# Substitutions in a minibinder against an AMP-binding enzyme

The target is an AMP-binding enzyme from Gordonia rubripertincta.

Target sequence: MTDRKKDIIVRGGENISSREVEDVVSTHPKVGEVAAVGAPDPVYGERVAVFVVLREGAERLTIDEVGDHFRLAGVARQKTPEVIRTVSTLPRTAAGKVQKAPLRQQLRAGTNQSIHLTD

Starting binder sequence: MKLEKYFKKYFKGGGLSKKDVKRFVREAKREGISAREALRLFRRFVRKYTKYSRLYAYWYFAYYLYRIYGDGEVAKEFFREYLKLFKRIRRRRQ

Backbone model:
Amino acid sequence: MTDRKKDIIVRGGENISSREVEDVVSTHPKVGEVAAVGAPDPVYGERVAVFVVLREGAERLTIDEVGDHFRLAGVARQKTPEVIRTVSTLPRTAAGKVQKAPLRQQLRAGTNQSIHLTD
Amino acid sequence: MKLEKYFKKYFKGGGLSKKDVKRFVREAKREGISAREALRLFRRFVRKYTKYSRLYAYWYFAYYLYRIYGDGEVAKEFFREYLKLFKRIRRRRQ
Repeated sequence: MTDRKKDIIVRGGENISSREVEDVVSTHPKVGEVAAVGAPDPVYGERVAVFVVLREGAERLTIDEVGDHFRLAGVARQKTPEVIRTVSTLPRTAAGKVQKAPLRQQLRAGTNQSIHLTD
Repeated sequence: MKLEKYFKKYFKGGGLSKKDVKRFVREAKREGISAREALRLFRRFVRKYTKYSRLYAYWYFAYYLYRIYGDGEVAKEFFREYLKLFKRIRRRRQ
């Protein structure tokens, strides 16, 4: 049984805090909500993935813009998101906590699919 | 001079768009203004035409300094100011 303590993304043997990634992404002016999870990757085991709910009226947020945000913030390259999914909502418990298991499952199932459908 | 007139024309009432900031930075570079001088001018104009700093304008200015000028040091220094402003403004979000 795994629990919510798995807020670690393991990329190429490096432990990356999903919370640290979320904290940095959340300082982008377009970002309303964010969840960071590991995306399965044949080379690194996992890559850093983020699901983002944009602020009302924000235009599309690209992976290059997120990369530039991390560079401007001075954050190490391996912590920079390599997968971005813009979503309308994040799945949450009744208490309001983001549920990451559905997000991880989406990345596993979506090798040939995307949740990119924007409004 | 040209930059100041251009900025006054489009920088009224605190509604700086991404396009306005991009034009400001692009025109500053075209006029041969250094990244540091462009930043000094941006601060002055923002203060003159709005009473409140805006997170989008600050972020896009850092972003376009980085992209258009290629001066990562000035952009990163200013990005620290953006982060301080962000924390002050967004901490009230609960």

Every structure and every effect on binding described here comes from computation, not experiment.

## The aromatic face of helices 4 and 5

If Y60E/F79Y were built, would it bind better than the starting design, our first incumbent?

Prediction: Probably not; it would fall far short. Binder Tyr60 only grazes target Lys30, and Glu60 finds no steady partner. Tyr79 retains the packing of Phe79 against target His69, Leu72 and Ala73, and adds a hydrogen bond to His69. These contacts do not explain the drop, though burying a hydroxyl can cost more than its hydrogen bond repays.

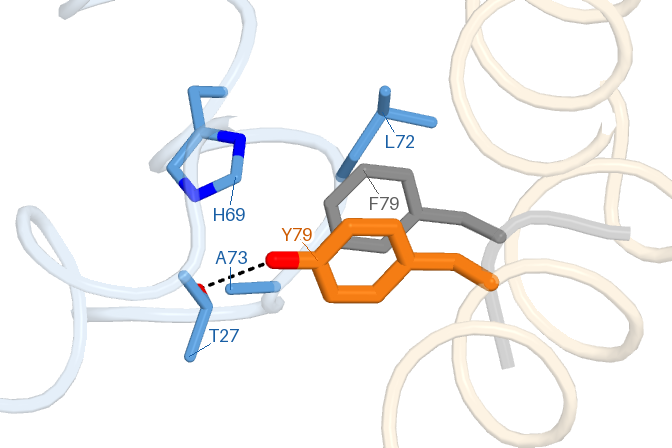
F79Y, with the old side chain in gray, the new one in orange, and target Thr27, His69, Leu72 and Ala73 in blue. These views use one predicted model apiece and draw its polar contacts as dashes; some don't hold up in repeat predictions, and the text doesn't count them.

After Y56H/A62P/K76D, how well does the binder bind?

Prediction: Probably far less well than before. In the incumbent, Tyr56 lies against target Pro29 and hydrogen-bonds to its backbone, while Lys76 and, faintly, Ala62 touch target Leu72. The mutant cannot be placed reliably on the target. Proline disrupts helical hydrogen bonding, making Pro62 in helix 4 a plausible but unproven cause.

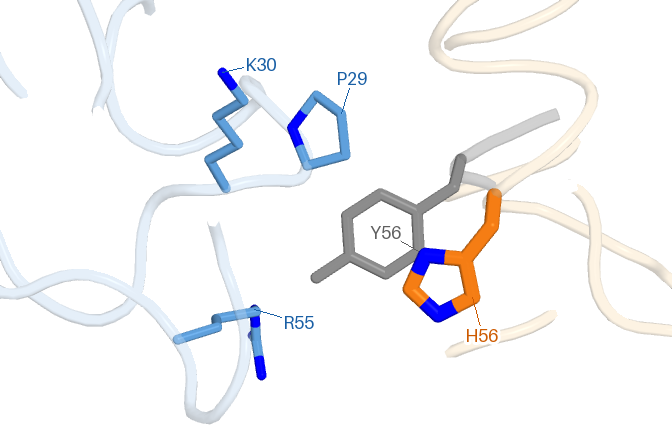
Y56H, overlaid on the earlier design's pose, with target Pro29, Lys30 and Arg55.

Would Y82T/R90M bind less well than the incumbent?

Prediction: Yes, far less well. Binder Tyr82 hydrogen-bonds to the backbone of target Thr27, and Arg90 rests against target Arg55 despite their shared charge. The mutant has no dependable binding geometry. Methionine should remove the repulsion, but threonine is probably too short to replace tyrosine, and it suits helices less well.

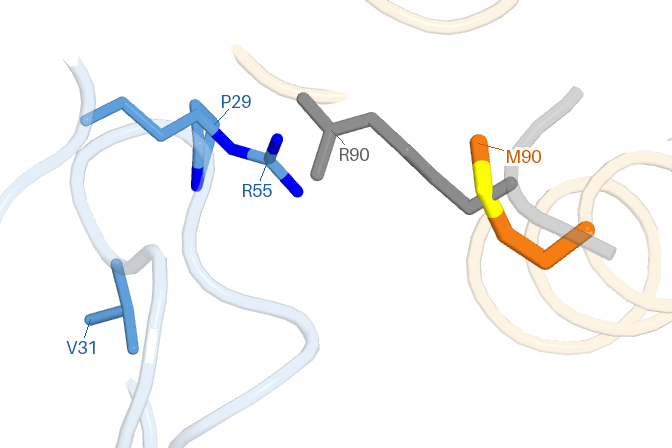
R90M with target Pro29, Val31 and Arg55.

Up, down or flat: how does Y63E/F79A affect binding?

Prediction: Down, by a lot. The binder gives up one ring lying on target Asp68 and another covering target His69, Leu72 and Ala73. The new contacts are too uncertain to read. Glu63 could repel Asp68, and Ala79 could leave a hollow in the nonpolar packing.

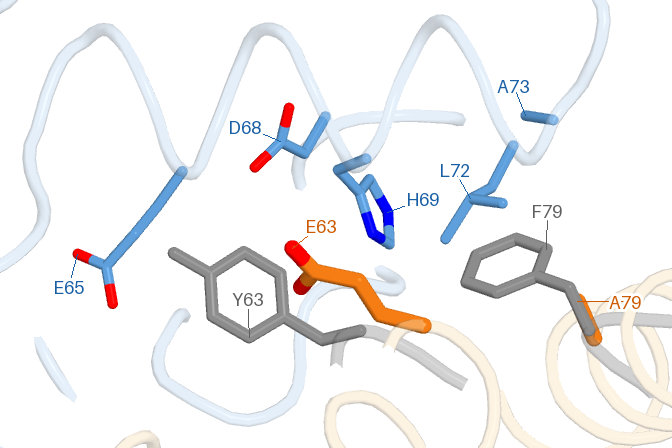
Y63E/F79A with target Glu65, Asp68, His69, Leu72 and Ala73.

## Along target Asp68, Arg71 and Leu72

Consider Y63F. Does it raise, lower or preserve binding?

Prediction: It preserves it, and the incumbent stays. Phe63 sits against target Asp68 as tyrosine does, suggesting that the hydroxyl is dispensable. Elsewhere, binder Arg90 gains a hydrogen bond to the backbone of target Pro29, while binder Tyr66 loses its packing with Asp68.

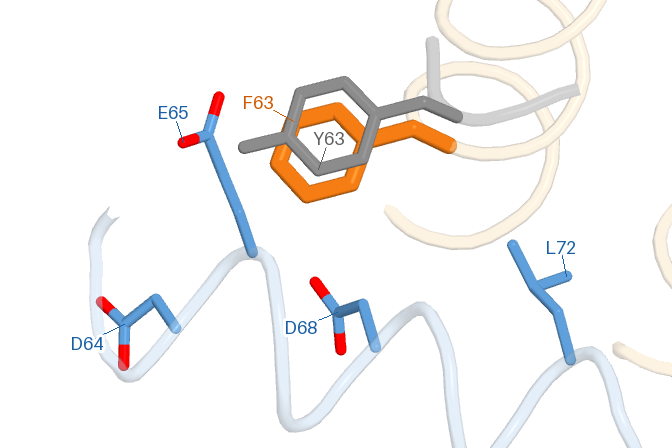
Y63F with target Asp64, Glu65, Asp68 and Leu72.

Assuming Y66L were made, would it beat the incumbent at binding the target?

Prediction: Most likely, yes, and it becomes the incumbent. Tyr66 touches target Asp68 and Leu72 and hydrogen-bonds to Arg71. Leu66 gives up that bond and nestles against all three. Binder Leu55 and Tyr82 also gain packing with target Pro29, and binder Ala62 with target Leu72. Charged side chains have nonpolar stems, and the smaller leucine may fit these better, letting the helices settle closer.

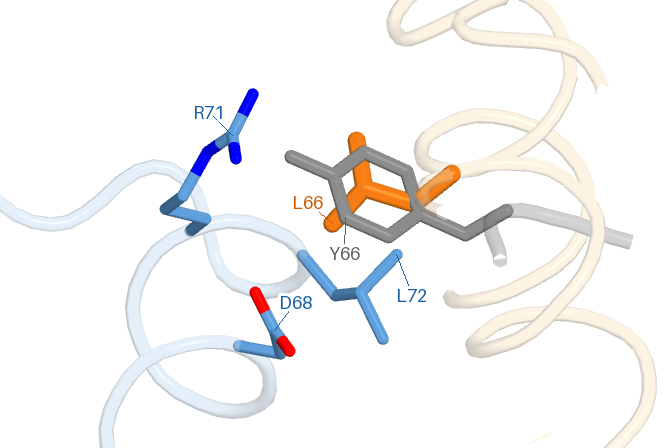
Y66L with target Asp68, Arg71 and Leu72.

With F7M/G72L added, how well does the binder bind?

Prediction: Probably better than before, and both substitutions are carried forward. Binder position 7, in helix 1, has no steady target contact as either residue. Gly72 has none either, and the binder's new Leu72 only brushes target Arg71. The contacts explain little. Replacing flexible glycine may stabilize helix 5, but neither substitution is tested alone.

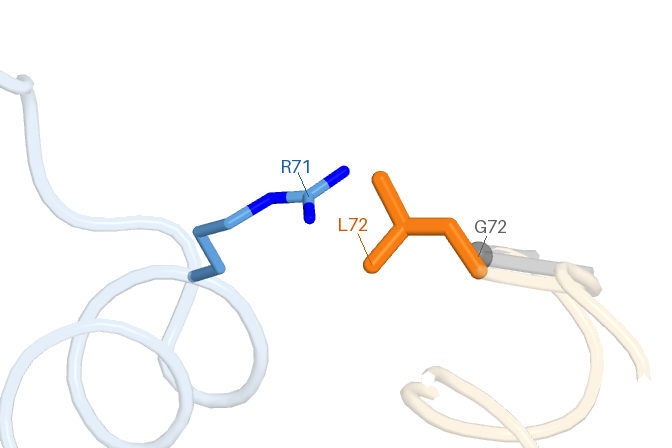
G72L with target Arg71.

## Around target Thr27 and Pro29

Would K76L/Y82S/L83Y bind more weakly than the incumbent?

Prediction: Yes, much more weakly. In the incumbent, Lys76 leans on target Leu72, Leu83 on target Thr27, and Tyr82 both touches target Pro29 and bonds to the Thr27 backbone. No trustworthy complex emerges for the mutant. Serine probably cannot span the same gap, and tyrosine may be too bulky at 83.

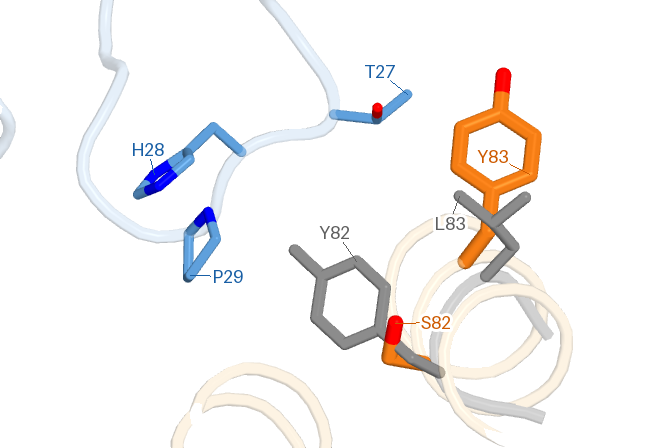
Y82S/L83Y, overlaid on the earlier design's pose, with target Thr27, His28 and Pro29.

Does binding go up, go down or stay flat with L83A?

Prediction: Down. Leu83 reaches target Thr27, whereas Ala83 makes no lasting contact. Binder Lys18 also loses its salt bridge to target Glu65, Trp59 its packing with that residue, and Tyr60 its hydrogen bond to target Lys30. A larger nonpolar side chain probably covers the threonine and helps seat the rest of the binder.

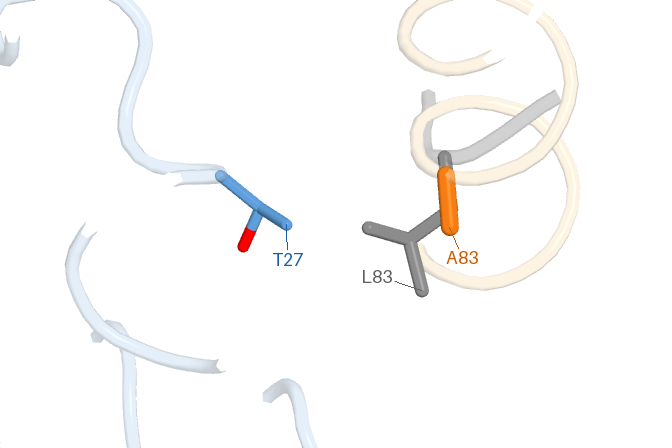
L83A with target Thr27.

Take K18Y/Y82F. Is binding raised, lowered or preserved?

Prediction: Lowered sharply. Tyr18 forfeits the lysine's salt bridge to target Glu65 and finds no steady replacement. Phe82 rests on target Thr27, but without the backbone hydrogen bond or the Pro29 contact. Binder Trp59 and Tyr60 also lose contacts with Glu65, and Tyr60 with target Lys30. The missing hydroxyl at 82 may matter, although K18Y could share the blame.

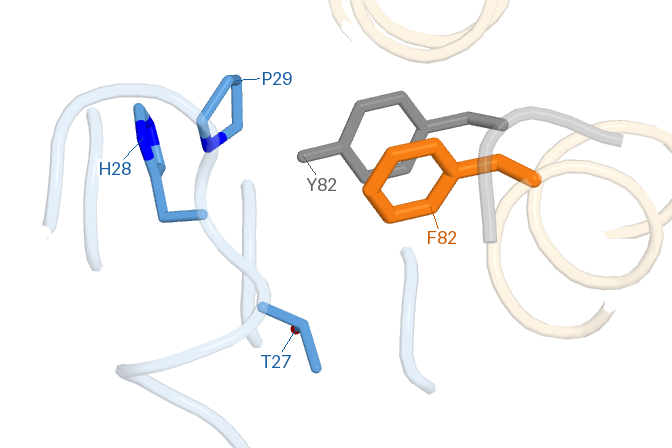
Y82F with target Thr27, His28 and Pro29.

If L55Y/W59S/Y63N were built, would it outdo the incumbent at binding?

Prediction: Probably not; it would trail far behind. Trp59 spans target His28, Pro29, Glu65 and His69 and hydrogen-bonds to His69, while Ser59 touches only Pro29. Position 63 trades target Glu65 and Asp68 for Leu72, and position 55 loses its faint contact with Pro29. Binder Tyr56 gains a hydrogen bond to target Arg55, but Tyr60 loses those to Lys30 and Glu65. Removing the large rings probably leaves the interface underfilled.

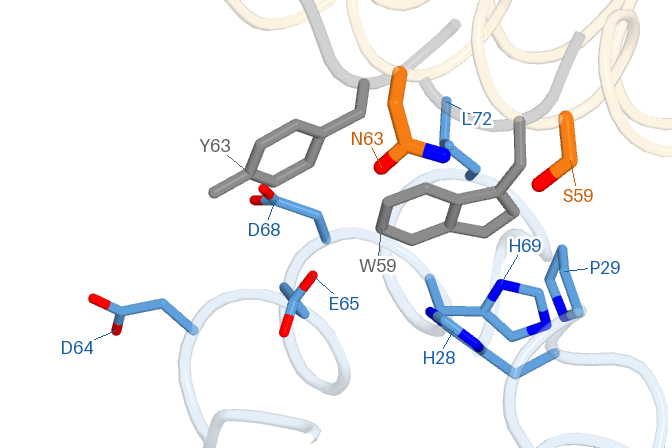
W59S/Y63N with target His28, Pro29, Asp64, Glu65, Asp68, His69 and Leu72.

## The edge at target Arg55

After R93Q, how well does the binder hold the target?

Prediction: Probably about as well as before, so the incumbent remains. Arg93 puts a positive charge near target Arg55, and Gln93 replaces that with a hydrogen bond. The exchange looks favorable, but at the end of a helix, water and side-chain motion may blunt both interactions.

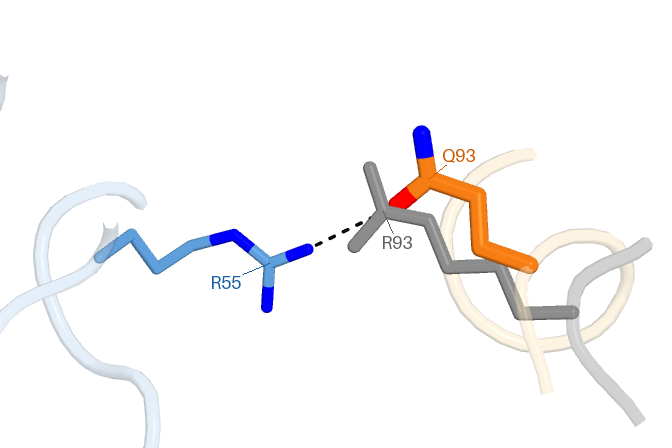
R93Q with target Arg55.

Would L83I/R90E bind the target less well than the incumbent?

Prediction: No, about as well, and it is not adopted. Ile83 maintains the packing with target Thr27, and Glu90 turns the repulsion with target Arg55 into a salt bridge. Meanwhile, binder Lys18 loses its bridge to target Glu65, and Tyr60 its hydrogen bonds to Lys30 and Glu65. Gains and losses may cancel, or these polar contacts may all count for little.

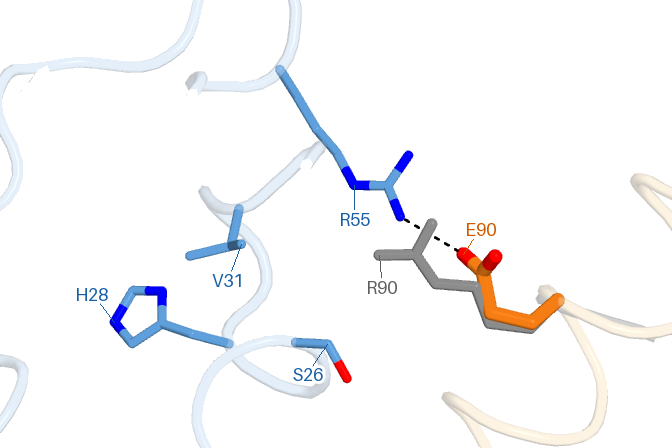
R90E with target Ser26, His28, Val31 and Arg55.

## Target His28, His69 and their surroundings

Up, down or flat: what does W59Y/A75G/F86L do to binding?

Prediction: Up, and this mutant becomes the incumbent. Tyr59 keeps the tryptophan's packing with target His28, Pro29 and His69, lets go of Glu65, and hydrogen-bonds to His28 as well as His69. Gly75, like alanine, just skims target Leu72, and Leu86 takes over the phenylalanine's contact with target Thr27.

Elsewhere, binder Leu72 now meets target Leu72, and Tyr60 replaces Tyr56 against target Pro29 while losing its bond to Lys30. Binder Lys18 loses its bridge to Glu65 and approaches the like-charged target Lys30. A hydroxyl can both donate and accept hydrogen bonds, so it may suit the histidine pair, but the gain belongs to the three substitutions together.

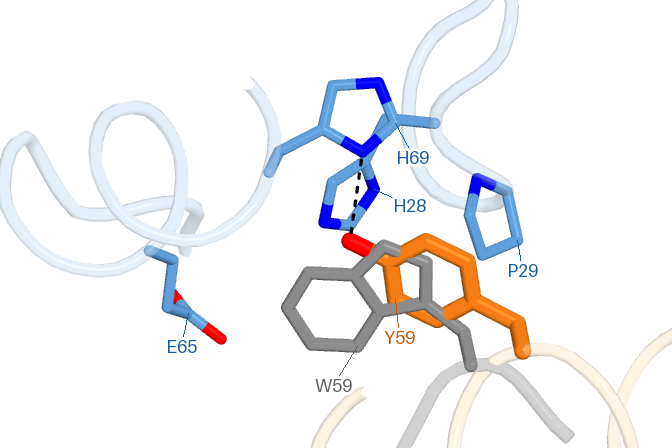
W59Y with target His28, Pro29, Glu65 and His69.

Consider K51L. Does it strengthen, weaken or preserve binding?

Prediction: It preserves it, and the incumbent keeps Lys51. Neither lysine nor leucine at this helix 4 position makes steady contact with the target, which probably explains why the lost charge matters so little.

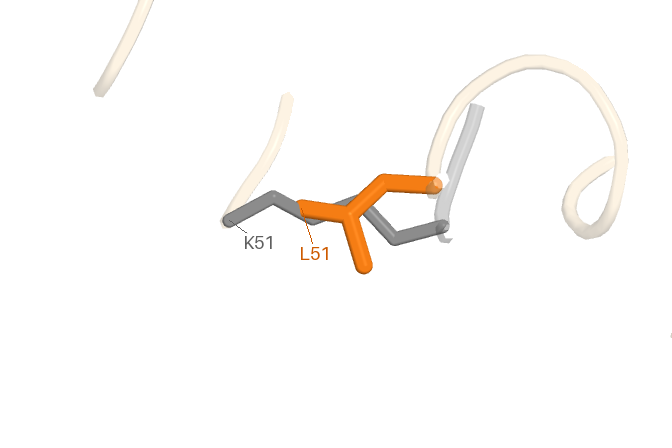
K51L, with no target residue close enough to be drawn.

Assuming L66Q/L72I/Y82F were made, would it bind better than the incumbent?

Prediction: Probably not; it would be much weaker. Gln66 retains the packing with target Asp68 and Leu72 and adds a hydrogen bond to Asp68. Binder Ile72 touches target Arg71 and Leu72 as leucine does. Binder Tyr56 replaces Tyr60 on target Pro29, and Ala62 settles against target Leu72. Phe82, however, loses the backbone hydrogen bond and scarcely reaches target Thr27. This echoes K18Y/Y82F and points toward the hydroxyl, though a polar residue at 66 may carry its own cost.

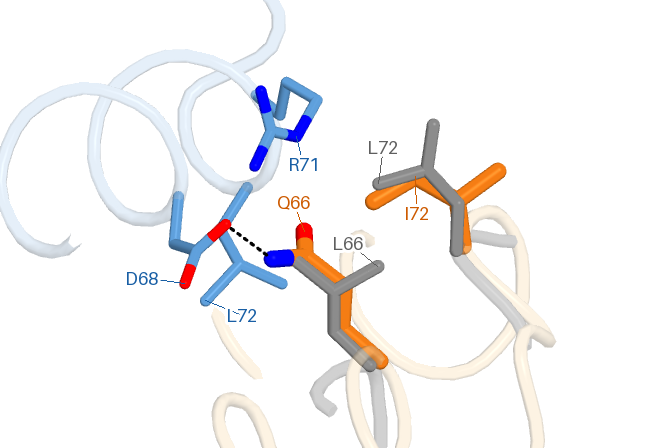
L66Q/L72I with target Asp68, Arg71 and Leu72.

How well does the binder bind after Y59N/R67I?

Prediction: Probably far less well than before. The incumbent's Tyr59 links target His28 and His69, and its Arg67 forms a salt bridge with target Asp68. The mutant's position on the target is uncertain. Asparagine is probably too small to fill the ring's place, and isoleucine cannot pair with a charge.

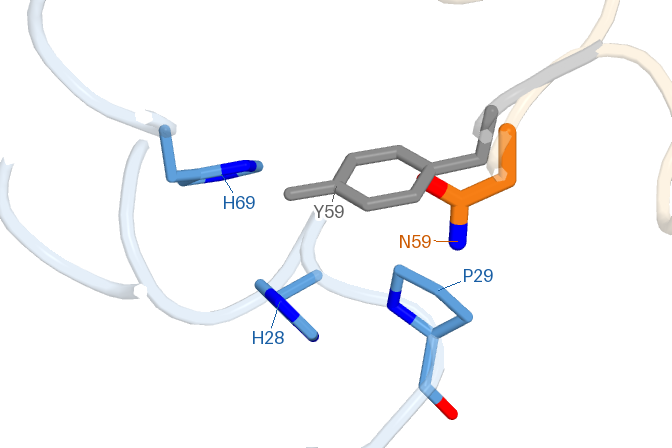
Y59N, overlaid on the earlier design's pose, with target His28, Pro29 and His69.

Would A62L/F79Q bind less well than the incumbent?

Prediction: Yes, by a wide margin. Leu62 makes fuller contact with target Leu72 than alanine does. Gln79 exchanges the ring's packing with target His69, Leu72 and Ala73 for a hydrogen bond to the Leu72 backbone, and the binder shifts. Among the resulting changes, binder Leu66 leaves target Asp68, Tyr63 hydrogen-bonds to it, and Arg67 nears the like-charged target Arg71. Lost nonpolar packing, crowding by Leu62, or both may be responsible.

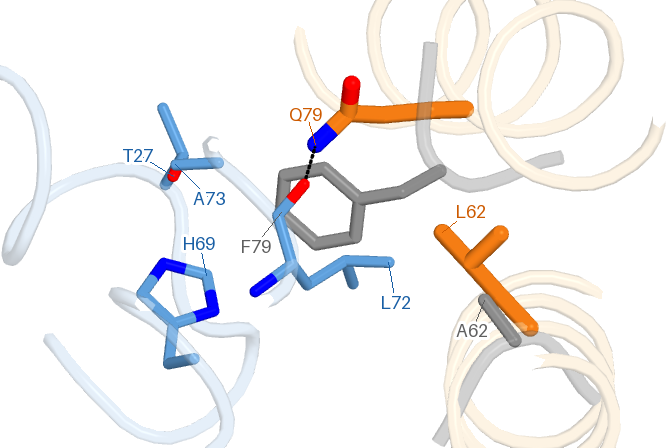
A62L/F79Q with target Thr27, His69, Leu72 and Ala73.

## The whole interface

The best design carries F7M/W59Y/Y66L/G72L/A75G/F86L. It is predicted to bind far better than the starting design, and its interface is modelled with confidence.

Final binder sequence: MKLEKYMKKYFKGGGLSKKDVKRFVREAKREGISAREALRLFRRFVRKYTKYSRLYAYYYFAYYLLRIYGDLEVGKEFFREYLKLLKRIRRRRQ

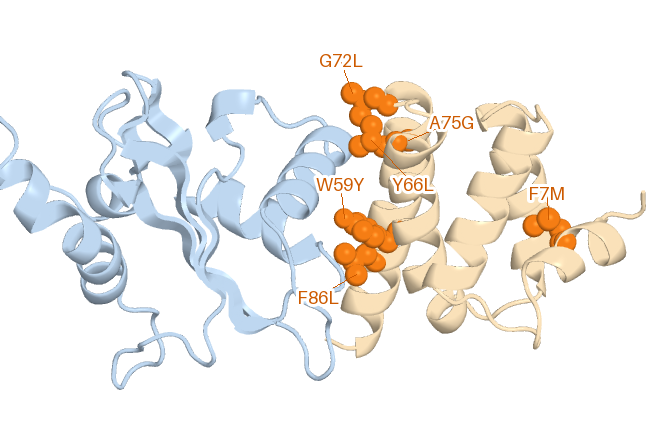
The final complex, with the target in pale blue, the binder in pale orange, and side chains that differ from the start as orange spheres.

The predictions favor an interface built on three aromatic binder residues: tyrosine at 59 between target His28 and His69, phenylalanine at 79 over target His69, Leu72 and Ala73, and tyrosine at 82 reaching the backbone of target Thr27. Tryptophan also serves at 59. These preferences are inferred from mutants with several substitutions each.

Around this center, the predictions favor medium-sized nonpolar side chains. Single substitutions support leucine over tyrosine at 66, beside target Asp68 and Leu72, and leucine over alanine at 83, on target Thr27. Leucines at binder positions 72 and 86 arrive in improved mutants but are never tested alone. Facing target Asp68, position 63 accepts tyrosine or phenylalanine, and Arg67 supplies a complementary charge.

The predictions argue against small residues at 59, 79, 82 or 83, polar replacements for Phe79, loss of the Tyr82 hydroxyl, and probably proline within helix 4. Better charge matching near target Arg55 brings no clear predicted gain, and a new hydrogen bond should not be expected to make up for lost packing.